The target is a Pasteurellaceae protein annotated as containing a transferrin-binding protein B C-lobe/N-lobe beta-barrel domain.

Target sequence: MKRTNVALAILISLGLAACSSGGGSSSPSNNQASTTDKSTEITAPTEPAKPTESATPTEPAKPAEPTTPTEPAKPVEAPKPATNDPLPQEETPYTKNFPSVGGGFIIPTEDKIKFASLTSQNSQLIQSLDVEGKSIPLSQPGIQSNNINIQDANRQLVVRKGENTLISFVKQTDLTNQYLLTSGTNITKTMPTEGAVSYKGHSLNIYAKDNTGGIDSLVEGSAEFVADFNQKTLTGTVSAATDNDFIPVAIKASITNNTFTGSSNGVSVQGGFFGKNAEELIGDYTRTEQSLKQQNAIGVFQAKQTK

Starting minibinder: LKKKVPPVYKGIPILLDIKGKGRESVVINIDVNTADEKEKAEVQSFLQAVKDEAGKLFERVKLLVKYKDGARESYEN

In silico complex, binder last:
């Protein structure tokens, strides 16, 4: 088979976030998918046909889904225990044309891990995750904080939040999947064209420890990168100083427009830049390693410029 | 913030233990003696107030919250 698409696109619509932009309410089920005359349909010649992207009847996404038939995609991408399948270089969740986008992983209890794809017509950063028929808050309603950890008998929530970006881990006894996700809004439309810029931030990681081979517990960490806009490269490290067993992950990616992708030494990475001047970035990585000194891992990261 | 006050918030016993380093950072351990979900929700306003007051004195504030049933929360900015 090919290295295409095994990515599964899941449209996760944020009811609260969409409502906030509209004033509160229940989600948008928006789906405005009400119309659609676009061409993102089956054959992409795009067409013209159009009608529409065109304005008149505008069709938001839903159903459509990317609709592009390139997706009969065989979807199965499983990082755990092995995330051996690289993502297609050109199509990532971060290249989608929506006010908010995101990626990461859906982690079933007894099945292969899948890539996530999140989109929203709402331009506000998401405040909840709508999955499995439930709306899961990504905050604690009574207290404001950018860095949240909650763990009790029924759930674990970890959130690291910036101005335009967020990464999260969600695990609940009433969900069939765990979710390790990124989300961003205010996608950078005009990228810097020169200079090198440092970024620092957070990571959330899951790795296979010896003897288990399976998904263990979440490991919170940090992330540091340098974006070289002359060479169009992003390089950096995801690490967790409080876990001596977690092997730091080297990230090497090429920047294309406002997104980045890369594959090097068993690590595959994808992500994008957010904010008017690329102030923040988010991304996800998989590491499938055949060396006794490395370990299979997945993770998400969020970082901001350090000037 | 002093660690012995308040000992009760809206009827919920609470213990604070504050560990600061200079004026840059503080970790506030908060034991909330309840397992009831409605009382946990009620305490969120108190947690926000503690975080706000500590933020007037320290650049980085971390709350570490533990409930009677073993649930744990942390909040940091």
């Amino acid at each position: 088979m090919k290295r295409t698409n095994v990515a599964l696109a899941i449209l996760i619509s944020l009811g609260l976030a969409a409502c906030s932009s509209g004033g509160g309410s229940s989600s948008p089920s928006n789906n405005q998918a009400s119309t659609t005359d676009k061409s993102t349909e089956i054959t992409a010649p795009t067409e013209p046909a159009k009608p529409t992207e065109s304005a008149t009847p505008t069709e938001p996404a839903k159903p459509a889904e990317p609709t592009t038939p390139t997706e009969p995609a065989k979807p199965v991408e499983a990082p755990k225990p092995a995330t051996n399948d690289p993502l297609p270089q050109e199509e990532t969740p971060y290249t989608k044309n929506f006010p908010s986008v995101g990626g990461g992983f859906i982690i079933p209890t007894e099945d292969k891990i899948k890539f996530a794809s999140l989109t929203s017509q709402n331009s506000q950063l998401i405040q909840s995750l709508d999955v499995e028929g439930k709306s899961i808050p990504l905050s604690q309603p009574g207290i404001q904080s950018n860095n949240i950890n909650i763990q009790d008998a029924n759930r674990q929530l970890v959130v690291r939040k910036g101005e335009n970006t967020l990464i999260s881990f969600v695990k609940q006894t009433d969900l069939t999947n765990q979710y390790l996700l990124t989300s961003g809004t205010n996608i950078t439309k005009t990228m810097p064209t020169e200079g090198a810029v440092s970024y620092k931030g957070h990571s959330l990681n899951i790795y296979a420890k010896d003897n288990t081979g399976g998904i263990d517990s979440l490991v919170e960490g940090s992330a540091e990168f340098v974006a070289d806009f002359n060479q169009k490269t992003l390089t950096g490290t995801v690490s967790a100083a409080t876990d001596n067993d977690f092997i730091p992950v080297a990230i090497k990616a090429s920047i294309t427009n406002n997104t980045f992708t890369g594959s090097s030494n068993g690590v595959s990475v994808q992500g994008g830049f957010f904010g008017k001047n690329a102030e923040e970035l988010i991304g996800d990585y998989t590491r499938t390693e055949q060396s006794l000194k490395q370990q299979n891992a997945i993770g998400v990261f969020q970082a901001k410029q350090t000037k | 913030l002093k660690k012995k006050v308040p000992p009760v918030y809206k009827g919920i016993p609470i213990l604070l233990d504050i560990k600061g380093k200079g004026r840059e950072s503080v970790v506030i351990n908060i034991d909330v003696n309840t397992a009831d979900e409605k009382e946990k929700a009620e305490v969120q306003s108190f947690l926000q107030a503690v975080k706000d007051e500590a933020g007037k004195l320290f650049e980085r504030v971390k709350l570490l919250v533990k409930y009677k049933d073993g649930a744990r929360e942390s909040y940091e900015n």

All structures and mutation effects here come from computational predictions, and none has been measured.

Does changing the binder's tyrosine 75 to valine improve predicted binding? No, it makes it far worse. Tyr75, on the binder's fifth strand, hydrogen bonds to the target's Gln140 and rests against Gln140, Ile143, Ser145 and Ile148. The mutant has no reliable predicted placement, probably because valine is too short to fill that space and cannot make the bond. The starting design remains the incumbent, our best so far.

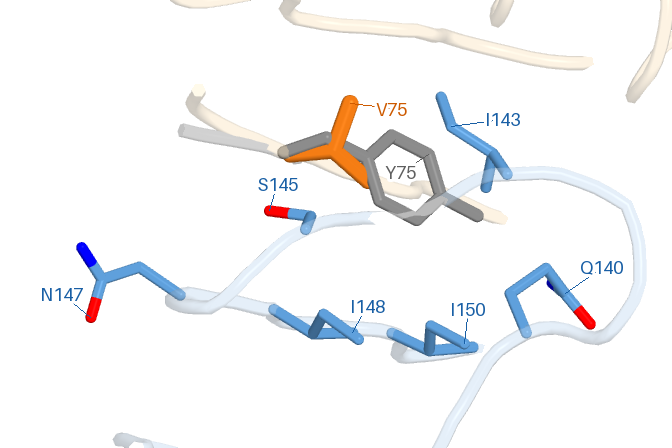
Tyrosine 75 to valine, with the old side chain gray, the new one orange and target residues, including Gln140, Ile143 and Ile148, blue. Throughout, dashed lines are the polar contacts of just the one model drawn; the discussion ignores those that don't recur across predictions.

What does glutamine 44 to methionine do to predicted target engagement? It strengthens it. Gln44, in the binder's first helix, lies against the target's Gln140 and Gly142. Methionine keeps those contacts and also reaches Ile143 as the binder shifts. A flexible, nonpolar side chain plausibly suits this loop better than an amide with no hydrogen bond to the target. This mutant becomes the incumbent.

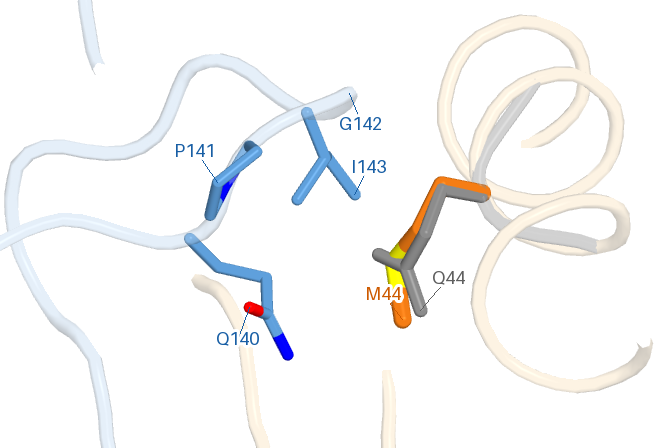
Glutamine 44 to methionine, beside the target's Gln140, Pro141, Gly142 and Ile143.

Does serine 45 to isoleucine weaken or strengthen the modelled grip? Neither, it is essentially unchanged. This neighboring helix position only grazes the target's Gly142 as serine, and makes no consistent contact as isoleucine. The extra hydrophobic bulk seems to have nothing to settle against, so Ser45 stays.

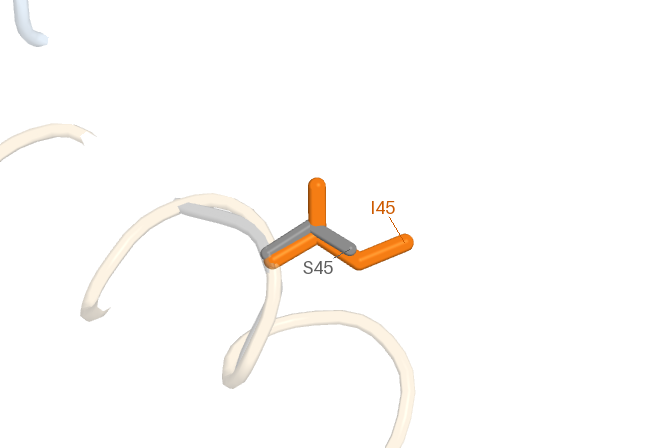
Serine 45 to isoleucine, with no target residue near enough to show.

Is lysine 3 to serine expected to improve binding? No, it's roughly neutral. Neither side chain, on the binder's first strand, has a lasting contact with the target. The binder moves, bringing its Arg23 near the target's similarly charged Lys2, with no evident net cost. The incumbent stands.

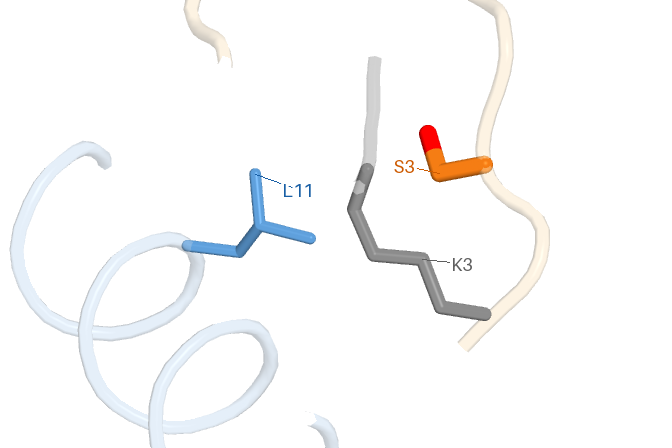
Lysine 3 to serine, near the target's Leu11.

How should glutamate 76 to tryptophan affect engagement? The prediction is stronger engagement. Glu76, on the fifth strand, uses only its backbone, bonding to the target's Ser145 and pairing with Asn147. Tryptophan preserves those bonds, adds another from its backbone to Asn147, and lays its side chain against the target's Asn147, Asn149 and Arg160. Broad aromatic rings sit well against amide and arginine groups, which may explain the gain.

Elsewhere, the binder's Asn77 settles against the target's Asn146, while the binder's Lys51 slips off the target's Ile143. Trp76 joins Met44 in the incumbent.

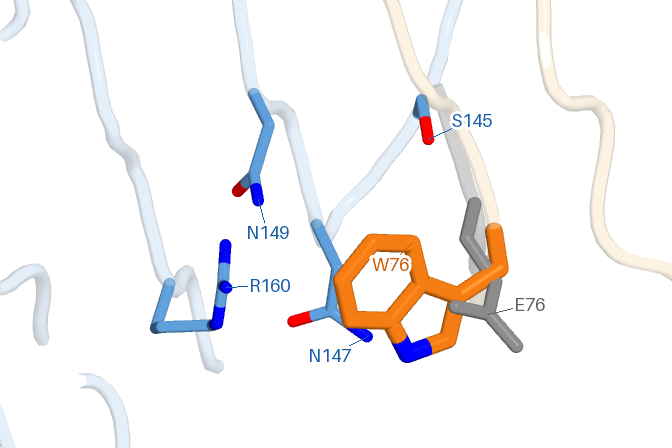
Glutamate 76 to tryptophan, with the target's Ser145, Asn147, Asn149 and Arg160.

Does tyrosine 75 to phenylalanine loosen or tighten the predicted grip? It loosens it. The ring still touches the target's Gln140, Ile143, Ser145 and Ile148, but without the hydroxyl, the hydrogen bond to Gln140 is gone. Taken with valine's larger drop, this suggests that both the ring and its polar tip contribute. Tyr75 stays.

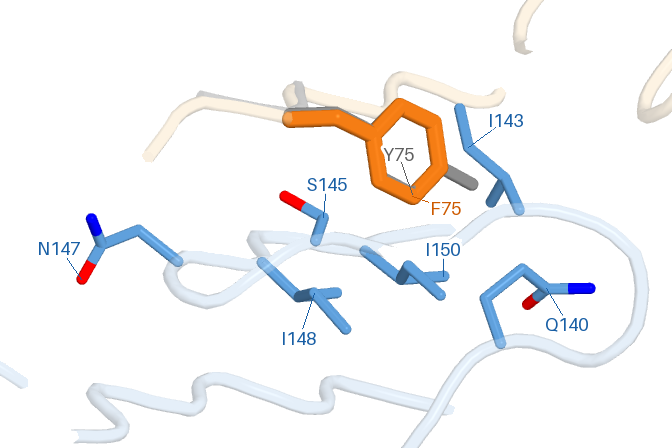
Tyrosine 75 to phenylalanine, among the target's Gln140, Ile143, Ser145 and Ile148.

Does glutamine 48 to serine improve computed binding? No, it comes out about even. From the first helix, Gln48 touches the target's Ile143 and hydrogen bonds to the backbone of Gln144. Serine keeps the contact but loses the bond. The binder's Lys51 also returns to Ile143, perhaps compensating. The incumbent keeps Gln48.

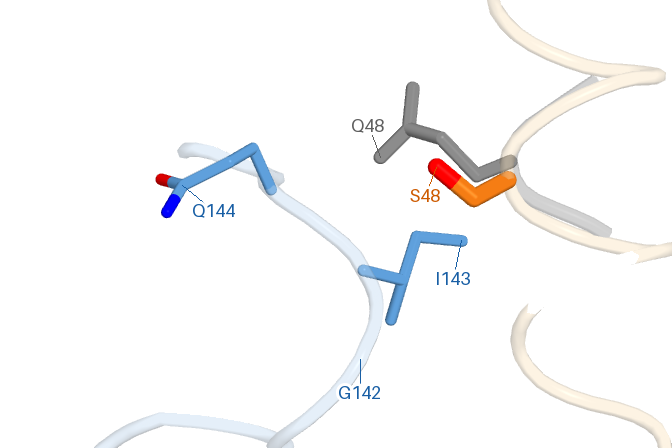
Glutamine 48 to serine, beside the target's Gly142, Ile143 and Gln144.

What is the predicted consequence of leucine 1 to phenylalanine? Probably no change in engagement. The binder's first residue makes no persistent contact with the target in either form, so the ring has no apparent partner. Leu1 is retained.

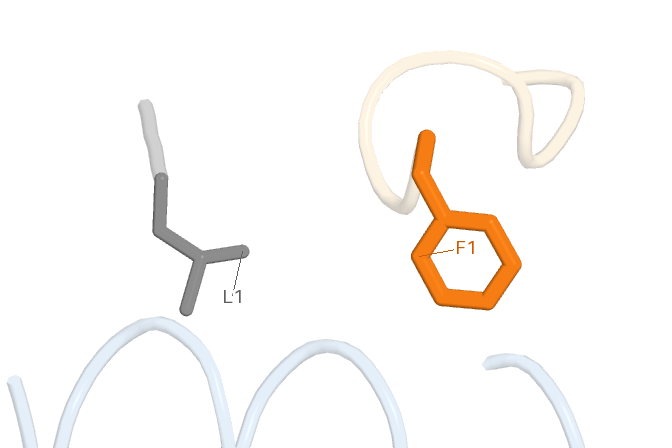
Leucine 1 to phenylalanine, with no target residue in close range.

Would glutamate 73 to glutamine weaken or strengthen the grip? Neither, the predicted grip is much the same. Glu73, on the fifth strand, hydrogen bonds to the target's Gln140 and leans on Ile150. The similarly shaped glutamine still meets Ile150 but drops the bond, and the binder's Met44 loses touch with the target's Ile143. The charge and bond at position 73 appear dispensable here, but the mutant offers no gain and is set aside.

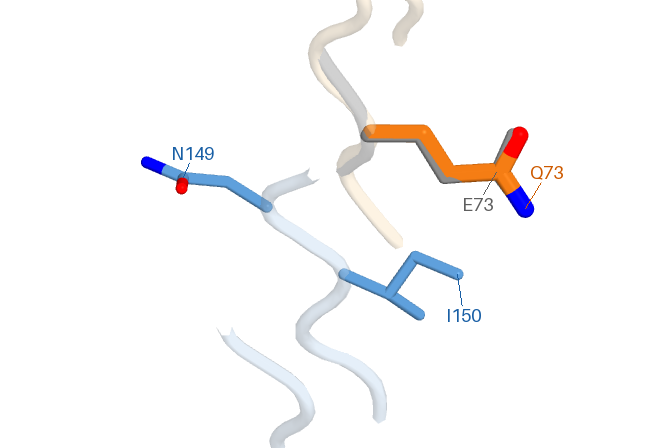
Glutamate 73 to glutamine, next to the target's Asn149 and Ile150.

Does proline 6 to lysine improve predicted binding? Yes. Position 6 lies in a binder loop, and neither residue holds a contact with the target. The binder shifts and its Lys51 regains the target's Ile143, but that also happened in the neutral Ser48 mutant, so the contacts don't explain the gain. Lys6 is carried forward with Met44 and Trp76.

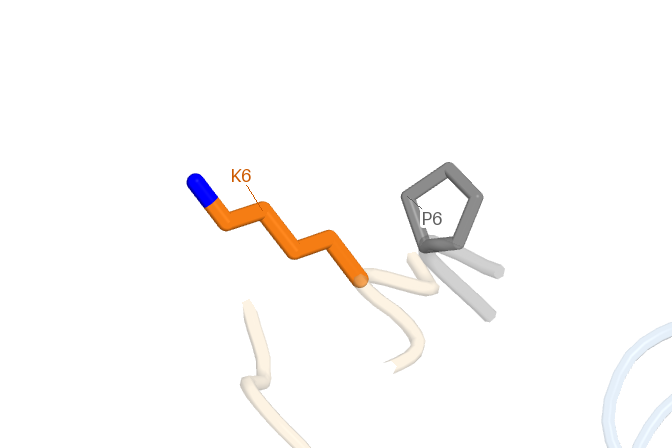
Proline 6 to lysine, with no target residue close enough to appear.

What should we expect from alanine 71 to valine? Probably weaker engagement. Both residues, on the fifth strand, touch the target's Asp152, and the shifted mutant also brings the binder's Leu57 against the target's Leu14. No lost contact accounts for the decline, though a bulkier nonpolar group may fit poorly beside a charged aspartate. Ala71 stays.

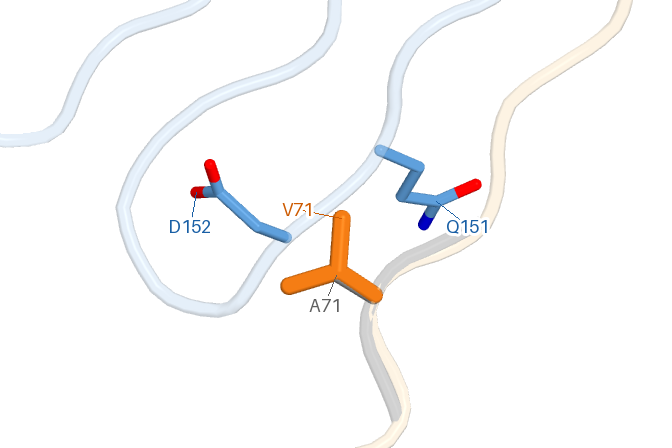
Alanine 71 to valine, beside the target's Gln151 and Asp152.

Does tryptophan 76 to glutamine weaken or strengthen the computed grip? It weakens it. Glutamine retains the backbone bond to the target's Ser145 and the pairing with Asn147, but gives up the extra Asn147 bond and the packing against Asn147 and Arg160. The binder's Asn77 also loses its hold on the target's Asn146.

New contacts from the binder's Val5, Ile18 and Leu57 to the target's N-terminal Ile12, Leu8 and Ala7 don't make up the difference. Since glutamate and glutamine both trail tryptophan, its advantage likely comes from the ring rather than from simply removing a charge. Trp76 stays.

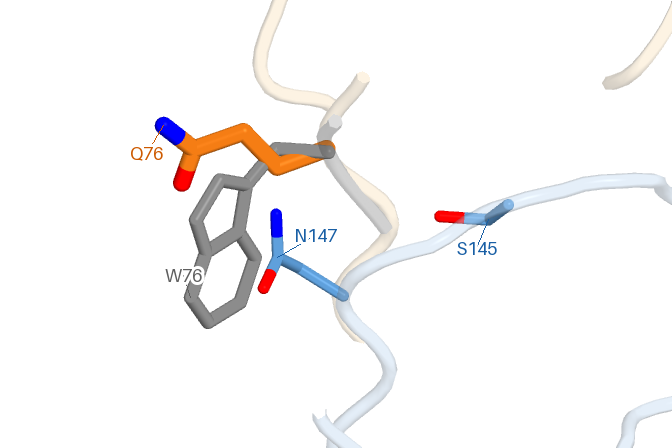
Tryptophan 76 to glutamine, with the target's Ser145 and Asn147.

Is binding predicted to improve with lysine 3 to glutamate? No, it's roughly neutral. Where lysine had no stable contact, glutamate touches the target's Asn5, Val6 and Ala7 and hydrogen bonds to the backbone of Val6 and Ala7. The binder's Val5 and Ile18 also meet the target's Ala7, and the binder's Pro7 meets the target's Leu11. This N-terminal stretch may be too loosely positioned for such contacts to help. Lys3 remains.

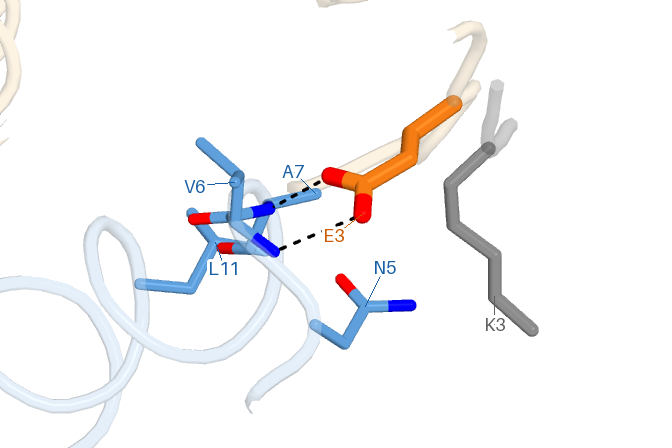
Lysine 3 to glutamate, with the target's Asn5, Val6, Ala7 and Leu11.

How does glutamate 53 to leucine affect modelled engagement? It makes little difference. Glu53, in the binder's first helix, has no regular target partner, whereas leucine finds the target's Leu11. Two leucines are a natural hydrophobic match, yet this is another N-terminal contact with no clear benefit. The incumbent is unchanged.

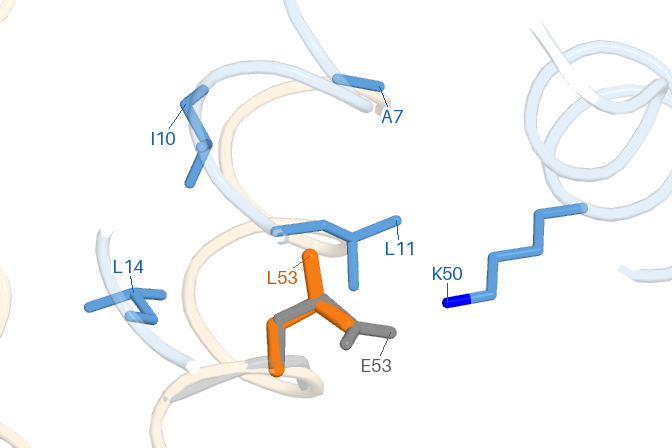
Glutamate 53 to leucine, near the target's Ala7, Ile10, Leu11 and Leu14.

Does glutamine 48 to valine tighten or loosen the expected grip? It loosens it. Valine still touches the target's Ile143 but cannot bond to the Gln144 backbone, and the binder's Glu73 loses its bond to the target's Gln140. Each bond was lost before without a clear penalty, in the Ser48 and Gln73 mutants, so neither loss alone is a convincing cause. Losing both may matter, or valine's branched, nonpolar side chain may sit badly in this helix. Gln48 is kept.

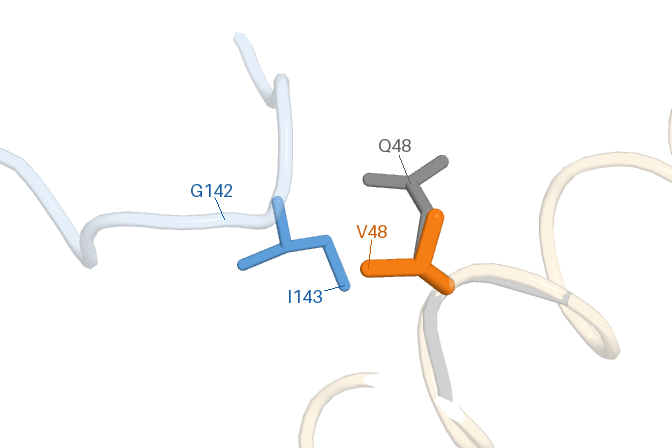
Glutamine 48 to valine, beside the target's Gly142 and Ile143.

Does serine 74 to asparagine improve predicted binding? No, it stays about level. Ser74, on the fifth strand, pairs backbone to backbone with the target's Asn149. Asparagine preserves the pairing and adds some packing against Asn149, suggesting that the backbone does most of the work here. Ser74 stays.

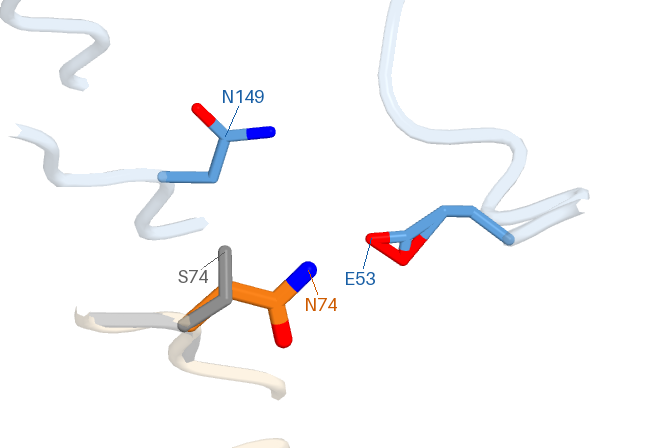
Serine 74 to asparagine, with the target's Asn149 and Glu53.

The best design overall combines proline 6 to lysine, glutamine 44 to methionine and glutamate 76 to tryptophan. It is predicted to bind far better than the starting design, with a confidently modelled interface.

Final minibinder: LKKKVKPVYKGIPILLDIKGKGRESVVINIDVNTADEKEKAEVMSFLQAVKDEAGKLFERVKLLVKYKDGARESYWN

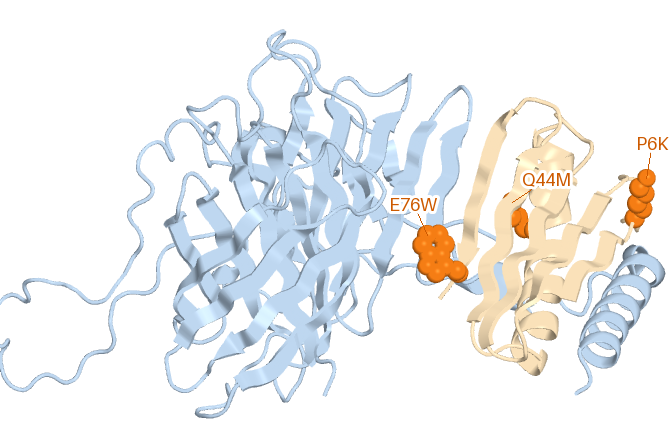
The final complex, with the target pale blue, the binder pale orange and the mutated side chains as orange spheres.

For this target, the predictions favor a binder that pairs a strand with the target's strand and sets a helix against the adjoining Gln140 to Asn146 loop. The backbones of binder residues 72, 74 and 76 bond to the target's Gln151, Asn149 and Asn147, and the binder's Asn77 holds the target's Asn146. On that strand, tyrosine is preferred at 75 for both ring and hydroxyl, a broad tryptophan at 76, and a small alanine at 71. Positions 73 and 74 tolerate similar polar residues.

In the helix, the predictions favor flexible, nonpolar methionine at 44 and a polar residue at 48, where Gln48 joins Lys51 in bonding to the target's Gln144 backbone. Lysine also beats proline at binder position 6, for unclear reasons. They argue against trimming the aromatics at 75 and 76 or putting valine at 48 or 71, and show no clear reward for extra contacts with the target's N-terminus.